A binder for this site on the DUF1573 domain-containing protein from Aquimarina has to grip a surface made mostly of loops, where prolines and valines lie beside charged and amide side chains. The chemical problem is to cover the nonpolar groups without stripping polar ones of water and leaving them unpaired. All structures and effects described here come from a structural model, and are likely but unverified.

Target sequence: MKTKITYVLASIIFSFALSSCGNSNQDNTAETLAMHTEPNEQKSNTAVAVMTFSETEFDFGTVAEGDILEHTFSFTNTGNAPLVIVNAKGSCGCTVSNWPKEPIAPGATEKMLVKFNTNGKPNQQNKQVTITTNSAVGKQILKIKAMVTPKIKNAVSGIPLSK

Starting binder, a 119-residue nanobody: QVQLVESGGGLVQAGGTLKLSCAASGSIDDFYWMAWYRQAPGKQRELVASILGGEFTEYADSVKGRFTISKDNAENTLYLRMNSLKPEDTAVYYCKALYLPGSRFDYYWGQGTQVTVSS

The predicted pose of the binder on its target:
């Protein structure tokens, strides 16, 4: 029957996987000649931006509640393509001010100002800034810490002082 | 020689729509990053919108949801579609692009197009 012979040919070819590997193995000589256009230095390497911070964490130590804390993080584009900061967002009470809006050249160093409003945020505070870029990593995390001494309040509840 | 030429500005009533164009003399694919800036009378020039390749767009807070930046490679043109225009959008609008062929890091500016939004 016609279909049986067709089955045998198709099945054998599909089952052996030799058809997928047979020519790719050692025919590089002819293809090498056809690839005289060489994957050389003019074949652009994958261009990547790399955001490299000098530090990724900063501890403000002990501060008073109500203080506005500021720290400037420095970073360099250590990649070979322009670096673009798409977004920079802090966790609650933490804001990013005046981050670079234009592309940052390879090798250039820039600054990112982080502010933290401690009002209403007593005791140990751990905050993050999430930076979204065109780098391969895509997102970078900065961390800040502070021990926020609570505001001194009049002893209106719980403690019967002469006041 | 790279040139950027803006067009599509004009007078429009508040709530109106305009579409700005920035025609490039080189291939627009050769521009790594492109943007629209604006400068209102007596104010500093500010970034309005930017586009990185075809992947990332960014907008100033004052225009989010109203303005749309786009590239058209077939027309070799950057666009800014401006909806729900307000008198505060009155400014000269500038196209800016980063041209990256070779290893140079070169910015180019257009000459600007006036947008006036009447109340």
């Amino acid at each position: 029957m016609k279909t049986k012979i067709t089955y045998v040919l198709a099945s054998i070819i599909f089952s052996f996987a030799l058809s997928s590997c047979g020519n790719s193995n050692q025919d590089n000589t002819a293809e090498t000649l056809a690839m005289h256009t060489e994957p050389n230095e003019q074949k652009s390497n994958t261009a990547v931006a790399v955001m490299t911070f000098s530090e990724t964490e900063f501890d403000f130590g002990t501060v008073a509640e109500g203080d506005i804390l500021e720290h400037t993080f420095s970073f360099t584009n250590t990649g070979n393509a322009p670096l673009v900061i798409v977004n920079a967002k802090g966790s609650c009470g933490c804001t990013v001010s005046n981050w670079p809006k234009e592309p940052i050249a390879p090798g250039a160093t820039e600054k990112m100002l982080v502010k933290f409003n401690t009002n209403g945020k007593p005791n140990q505070q751990n905050k993050q800034v999430t930076i979204t870029t065109n780098s391969a990593v895509g997102k970078q995390i900065l961390k800040i810490k502070a021990m926020v001494t609570p505001k001194i309040k009049n002893a209106v509840s719980g403690i019967p002082l002469s006041k | 020689q790279v040139q950027l030429v803006e067009s599509g500005g004009g007078l429009v009533q508040a709530g109106g729509t305009l579409k700005l164009s920035c025609a490039a003399s080189g291939s627009i694919d050769d521009f790594y990053w492109m943007a629209w800036y604006r400068q209102a009378p007596g104010k500093q020039r500010e970034l309005v919108a930017s586009i990185l390749g075809g992947e990332f767009t960014e907008y100033a807070d004052s225009v989010k949801g109203r303005f749309t930046i786009s590239k058209d490679n077939a027309e070799n043109t950057l666009y800014l579609r401006m909806n729900s225009l307000k008198p505060e959008d009155t400014a000269v609008y500038y196209c800016k692009a980063l041209y990256l062929p070779g290893s140079r890091f070169d910015y180019y500016w257009g000459q600007g197009t006036q947008v006036t939004v009447s109340s």

Residues are numbered sequentially along each chain, not by an antibody scheme. Each candidate is made from, and compared with, the best design so far.

The first candidate, W33I+K96V, is predicted to diminish binding. In the starting binder, Trp33 of CDR1 rests against target Val84, Glu102 and Pro103, while Lys96 of CDR3 forms a salt bridge with that glutamate. The candidate cannot be placed reliably. Losing the broad ring, the positive charge or both could be responsible.

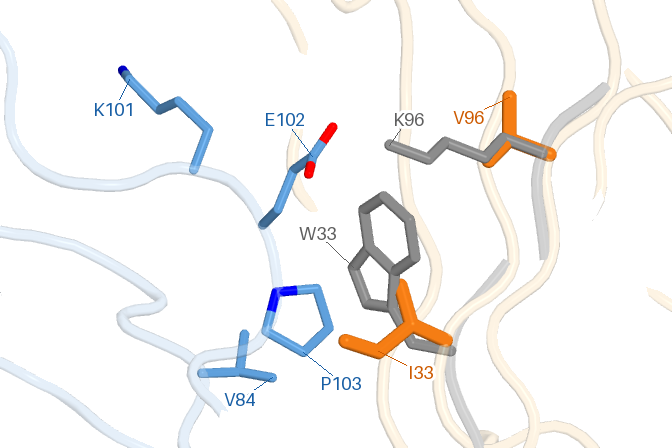
W33I+K96V on the earlier pose near target Val84, Glu102 and Pro103, with old side chains gray, new ones orange and target residues blue. In every panel, a dashed line is a polar contact in that particular model; the text follows the consensus of the predictions, so the two can differ.

E58F is predicted to boost binding and becomes the best design so far. In CDR2, the binder's Glu58 only grazes target Val86, whereas the phenylalanine lies against target Lys101. A lysine offers a hydrocarbon stem as well as a charge, and the ring probably takes advantage of it.

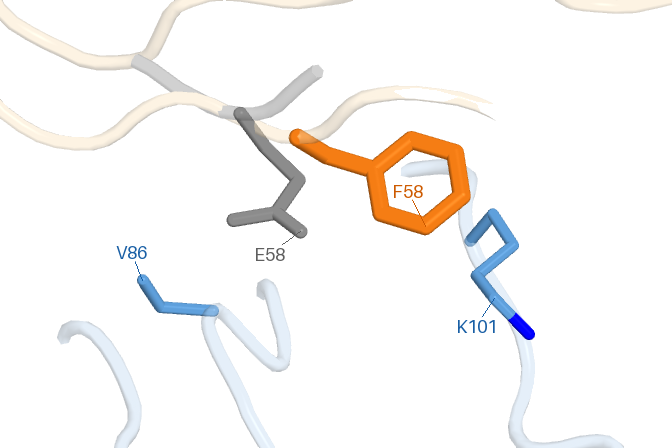
E58F beside target Val86 and Lys101.

With L52H+Y107P, predicted binding diminishes. The binder's Leu52, in CDR2, meets target Val84 and Asn134, and its Tyr107, in CDR3, by now only brushes target Pro103. No dependable pose emerges. Proline restricts the backbone and might distort the loop, but the histidine's share is unknown.

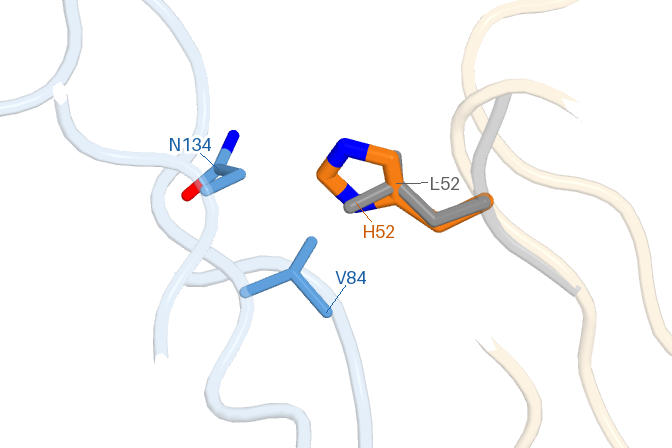
L52H on the earlier pose, near target Val84 and Asn134.

L52F+F56W+K96W is predicted to diminish binding sharply. It enlarges the binder's Leu52 and Phe56, the CDR2 residues covering target Val84 and Val86, and removes the salt bridge to target Glu102. The resulting arrangement is uncertain, so crowding cannot be distinguished from loss of the charge.

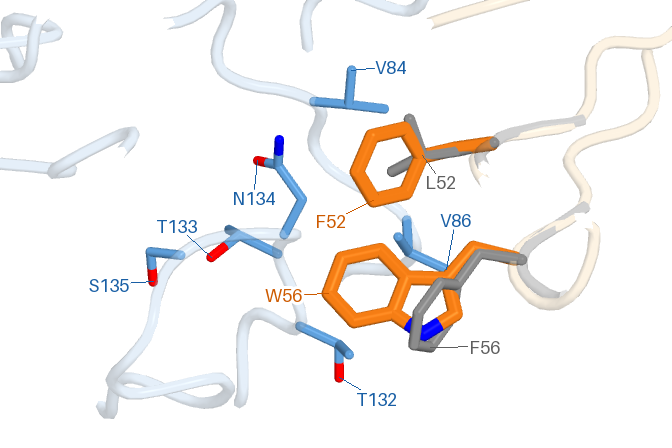
L52F+F56W on the earlier pose, near target Val84, Val86 and Asn134.

For Y32R+Y107S, the model predicts greatly diminished binding. The binder's Tyr32, in CDR1, sits against target Pro82 and hydrogen-bonds to its backbone and to target Asn134. A flexible arginine may reproduce that geometry poorly, and serine removes the ring near target Pro103, but the pose is too doubtful to confirm either explanation.

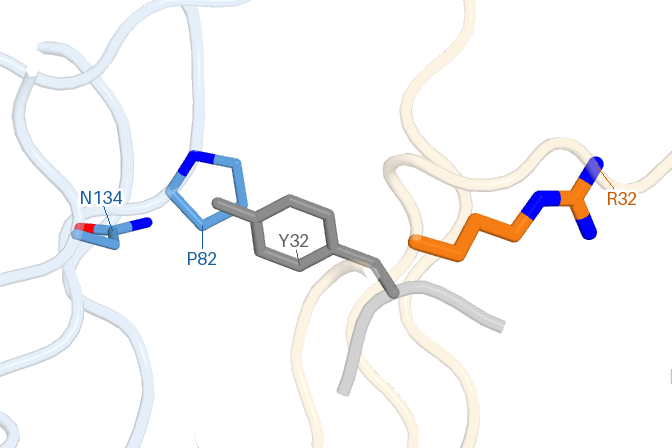
Y32R near target Pro82 and Asn134.

F56L+Y107D is expected to diminish binding. Leucine offers target Val86 less surface than the binder's Phe56 does, and aspartate puts a charge where Tyr107 skims target Pro103. Either could matter, and the model settles on no clear complex.

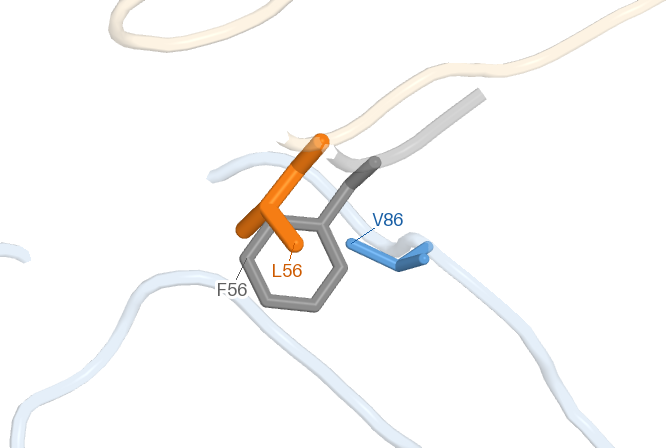
F56L near target Val86.

L52D+F105L leaves predicted binding essentially unchanged and is not retained. The binder's Asp52 gives up target Val84 and only grazes Asn134. In CDR3, Leu105 keeps the phenylalanine's contact with target Pro82 and trades Pro106 for Ala105, while binder Tyr32 gains target Ala81. Either both positions are tolerant or the effects offset each other.

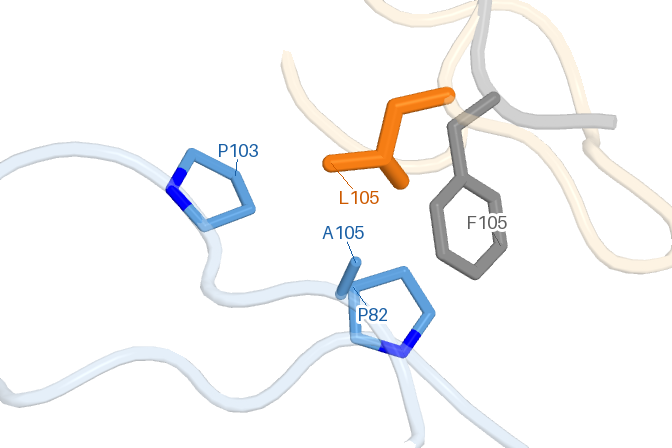
F105L near target Pro82, Pro103 and Ala105, with the old binder laid onto the new pose.

F105S+Y107F is predicted to diminish binding, and its placement is unreliable. The binder's Phe105 spans target Pro82 and Pro106, and serine probably cannot cover such a nonpolar patch as phenylalanine or leucine does. The hydroxyl lost from binder Tyr107 may also count.

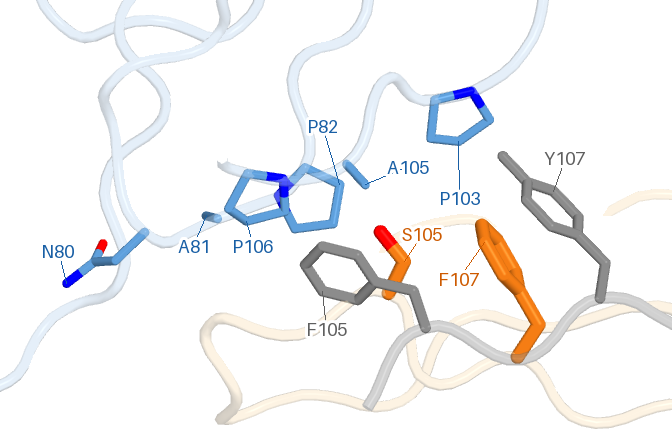
F105S+Y107F near target Pro82, Pro103, Ala105 and Pro106.

Predicted binding diminishes steeply with W33F+E55R. Phenylalanine shrinks the ring that binder Trp33 presents to target Glu102 and Pro103. The binder's Glu55, in CDR2, has no lasting contact, although reversing its charge could act at a distance. With no trustworthy pose, the cause stays open.

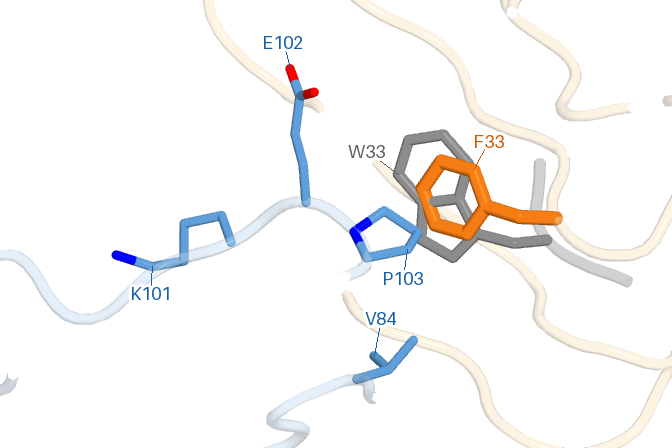
W33F near target Val84, Glu102 and Pro103.

W33I+F56I+F58D is predicted to diminish binding severely. It removes the binder's rings from target Glu102 and Pro103, Val86, and Lys101, respectively, and yields no convincing complex. Aspartate could in principle pair with the lysine, but any such benefit seems outweighed by the lost surface.

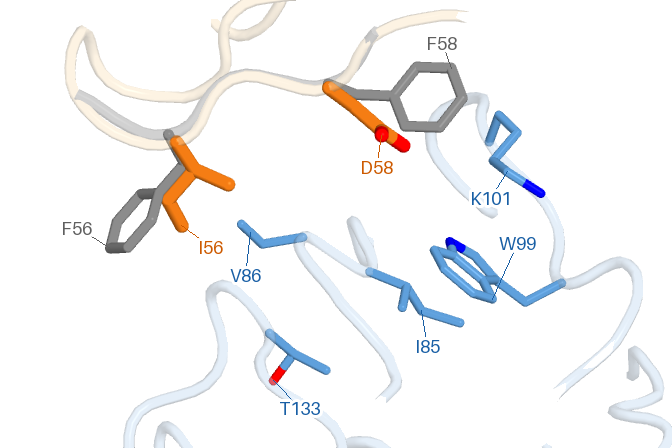
F58D+F56I on the earlier pose, near target Val86, Trp99 and Lys101.

L100M+P101R+S103F, all in CDR3, is predicted to boost binding and is carried forward. The binder's Phe103 reaches target Asn45, where serine made no stable contact. Its Met100 only brushes target Ala81, whereas leucine rested on Pro82, and binder position 101 stays out of contact. As the pose shifts, binder Phe105 gains target Asn80 and Ala81, Tyr32 leaves target Pro82, and Leu52 leaves target Asn134. A wider footprint or a loop freed of its proline might explain the gain.

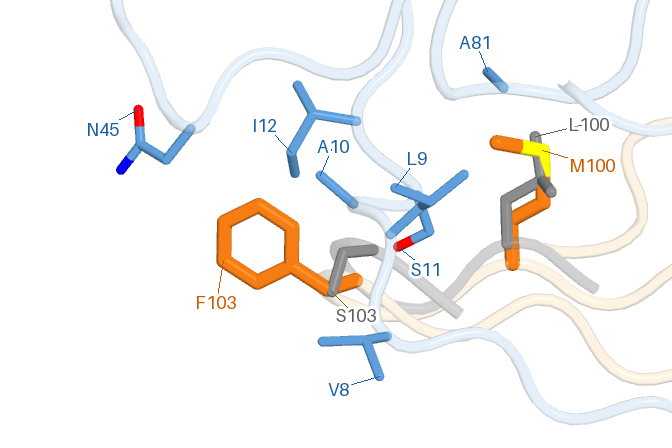
S103F+L100M near target Asn45 and Ala81, with the old binder laid onto the new pose.

The model expects W33F+L98R+R101Y to diminish binding greatly, and cannot position it with confidence. The binder's Trp33 and its CDR3 residue Leu98 both cover target Pro103, with Leu98 also meeting Pro82, while binder Arg101 has no regular partner. A smaller ring and a new charge may together spoil the fit around these prolines.

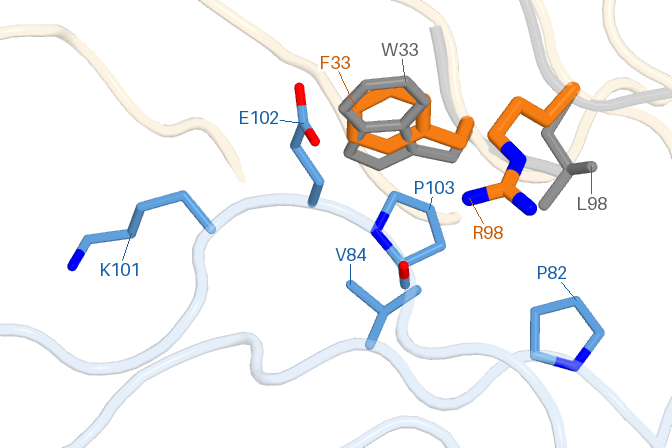
L98R+W33F on the earlier pose, near target Pro82, Glu102 and Pro103.

L52Y+G102S boosts predicted binding and becomes the best design so far. The binder's Tyr52 keeps target Val84 and adds Asn134, a mixed surface that plausibly suits a ring with a polar tip. Binder position 102, in CDR3, makes no persistent contact as either residue, though serine may restrain the loop. In the shifted pose, binder Tyr32 regains target Pro82 and its backbone hydrogen bond, Trp33 regains target Val84, and Phe105 loses target Asn80.

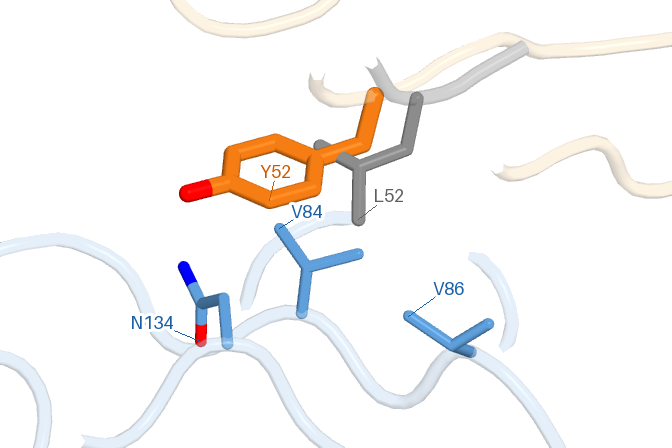
L52Y beside target Val84, Val86 and Asn134.

K96N+F103L is predicted to diminish binding drastically, leaving the pose unresolved. Beforehand, the binder's Phe103 lies along target Ser44, Asn45, Thr46, Ala47 and Asn80, while its Lys96 is only marginally in contact with target Glu102. The candidate thus removes both a well-seated ring and a charge near the glutamate.

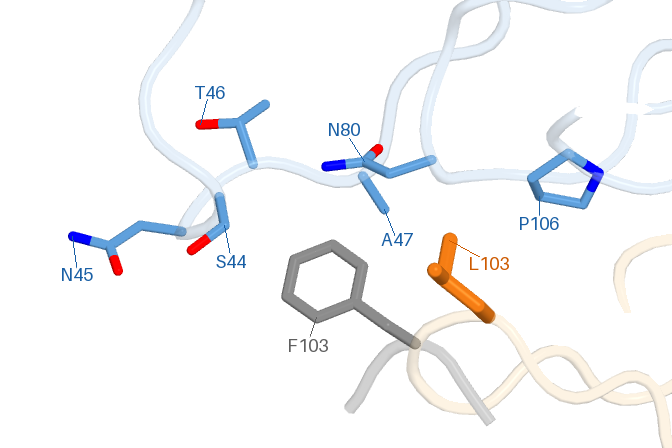
F103L on the earlier pose, near target Ser44 to Ala47 and Asn80.

F103L alone has no appreciable effect on predicted binding and is not kept. The leucine only skims target Ser44 and Asn80, so the ring's extensive contacts appear dispensable. This points to K96N as the main cause of the preceding loss, at least alongside F103L. The binder's lysine may balance target Glu102 even without close contact.

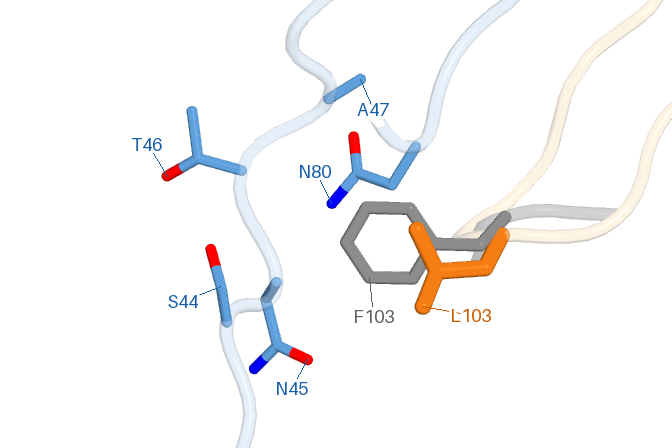
F103L beside target Ser44 to Ala47 and Asn80.

F58W+L98R is predicted to diminish binding. The binder's Trp58 adds target Trp99 to the Lys101 contact, and its Arg98 forms a salt bridge with target Glu102, keeping Pro103 but losing Pro82. The pose moves: binder Phe56, Met100 and Phe105 gain contacts, but Tyr32 loses its hydrogen bonds and Phe103 leaves target Asn45. The new interactions apparently fail to repay the rearrangement.

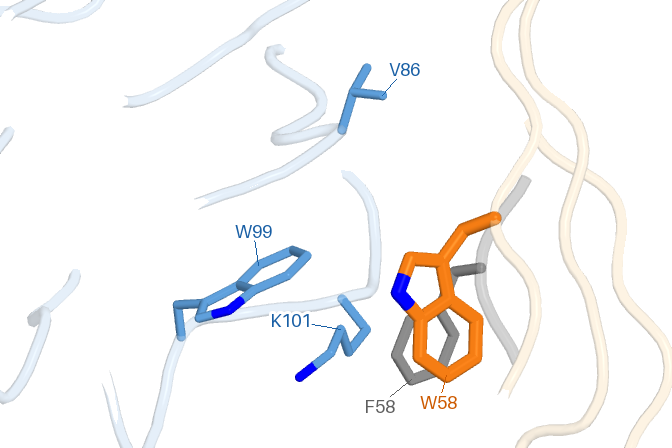
F58W beside target Val86, Trp99 and Lys101.

With F31N+F58L, the model predicts a boost in binding, and both substitutions are kept. The binder's Leu58 meets target Trp99 as well as Lys101, while position 31 in CDR1 makes no sustained contact before or after. The binder resettles, bringing Tyr52 onto target Val86 and Met100 onto target Leu83 and Val84, as Tyr32 relinquishes target Pro82 and Asn134. The compact leucine may permit a closer nonpolar fit, although its effect is not isolated.

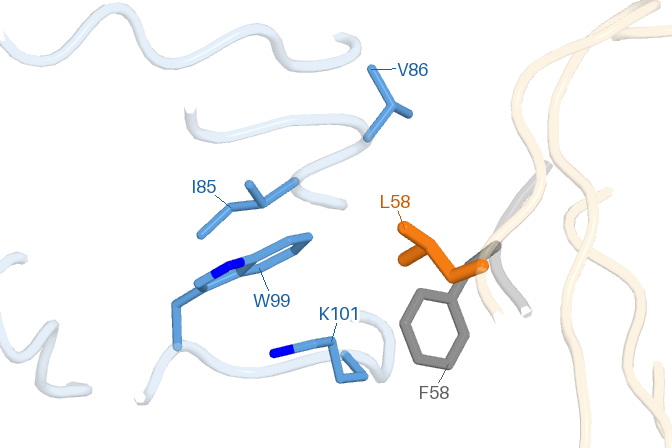
F58L beside target Val86, Trp99 and Lys101.

This candidate is the best overall. It carries F31N+L52Y+E58L+L100M+P101R+G102S+S103F, has a confidently modelled interface, and is predicted to bind far better than the starting nanobody.

Final sequence: QVQLVESGGGLVQAGGTLKLSCAASGSIDDNYWMAWYRQAPGKQRELVASIYGGEFTLYADSVKGRFTISKDNAENTLYLRMNSLKPEDTAVYYCKALYMRSFRFDYYWGQGTQVTVSS

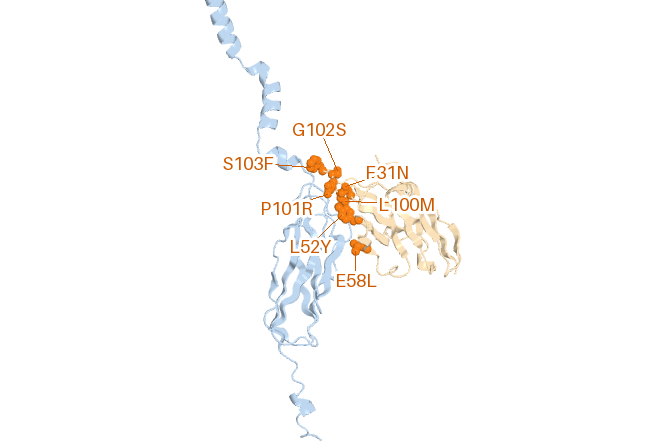
The final complex, with the target pale blue, the binder pale orange and side chains that differ from the start as orange spheres.

The predictions favor broad nonpolar cover of target Pro82, Leu83, Val84 and Pro103, supplied by the binder's Trp33, Leu98, Met100 and Phe105. Leucine appears tolerable at binder position 105. In CDR2, they favor Tyr52 and Phe56 over the target's valines, and leucine or phenylalanine at position 58 against target Lys101. Binder Phe103 extends the interface to target Asn45, though leucine does about as well. Target Glu102 takes a hydrogen bond from the binder's framework Tyr37, and keeping binder Lys96 is favored even though its salt bridge fades.

The predictions argue against shrinking binder Trp33, removing the charge of Lys96, or placing arginine at 98. Replacements of binder Phe56 and Tyr107 also accompany only losses. These warnings all rest on combined substitutions, and added contacts alone are a poor guide to predicted binding at this site.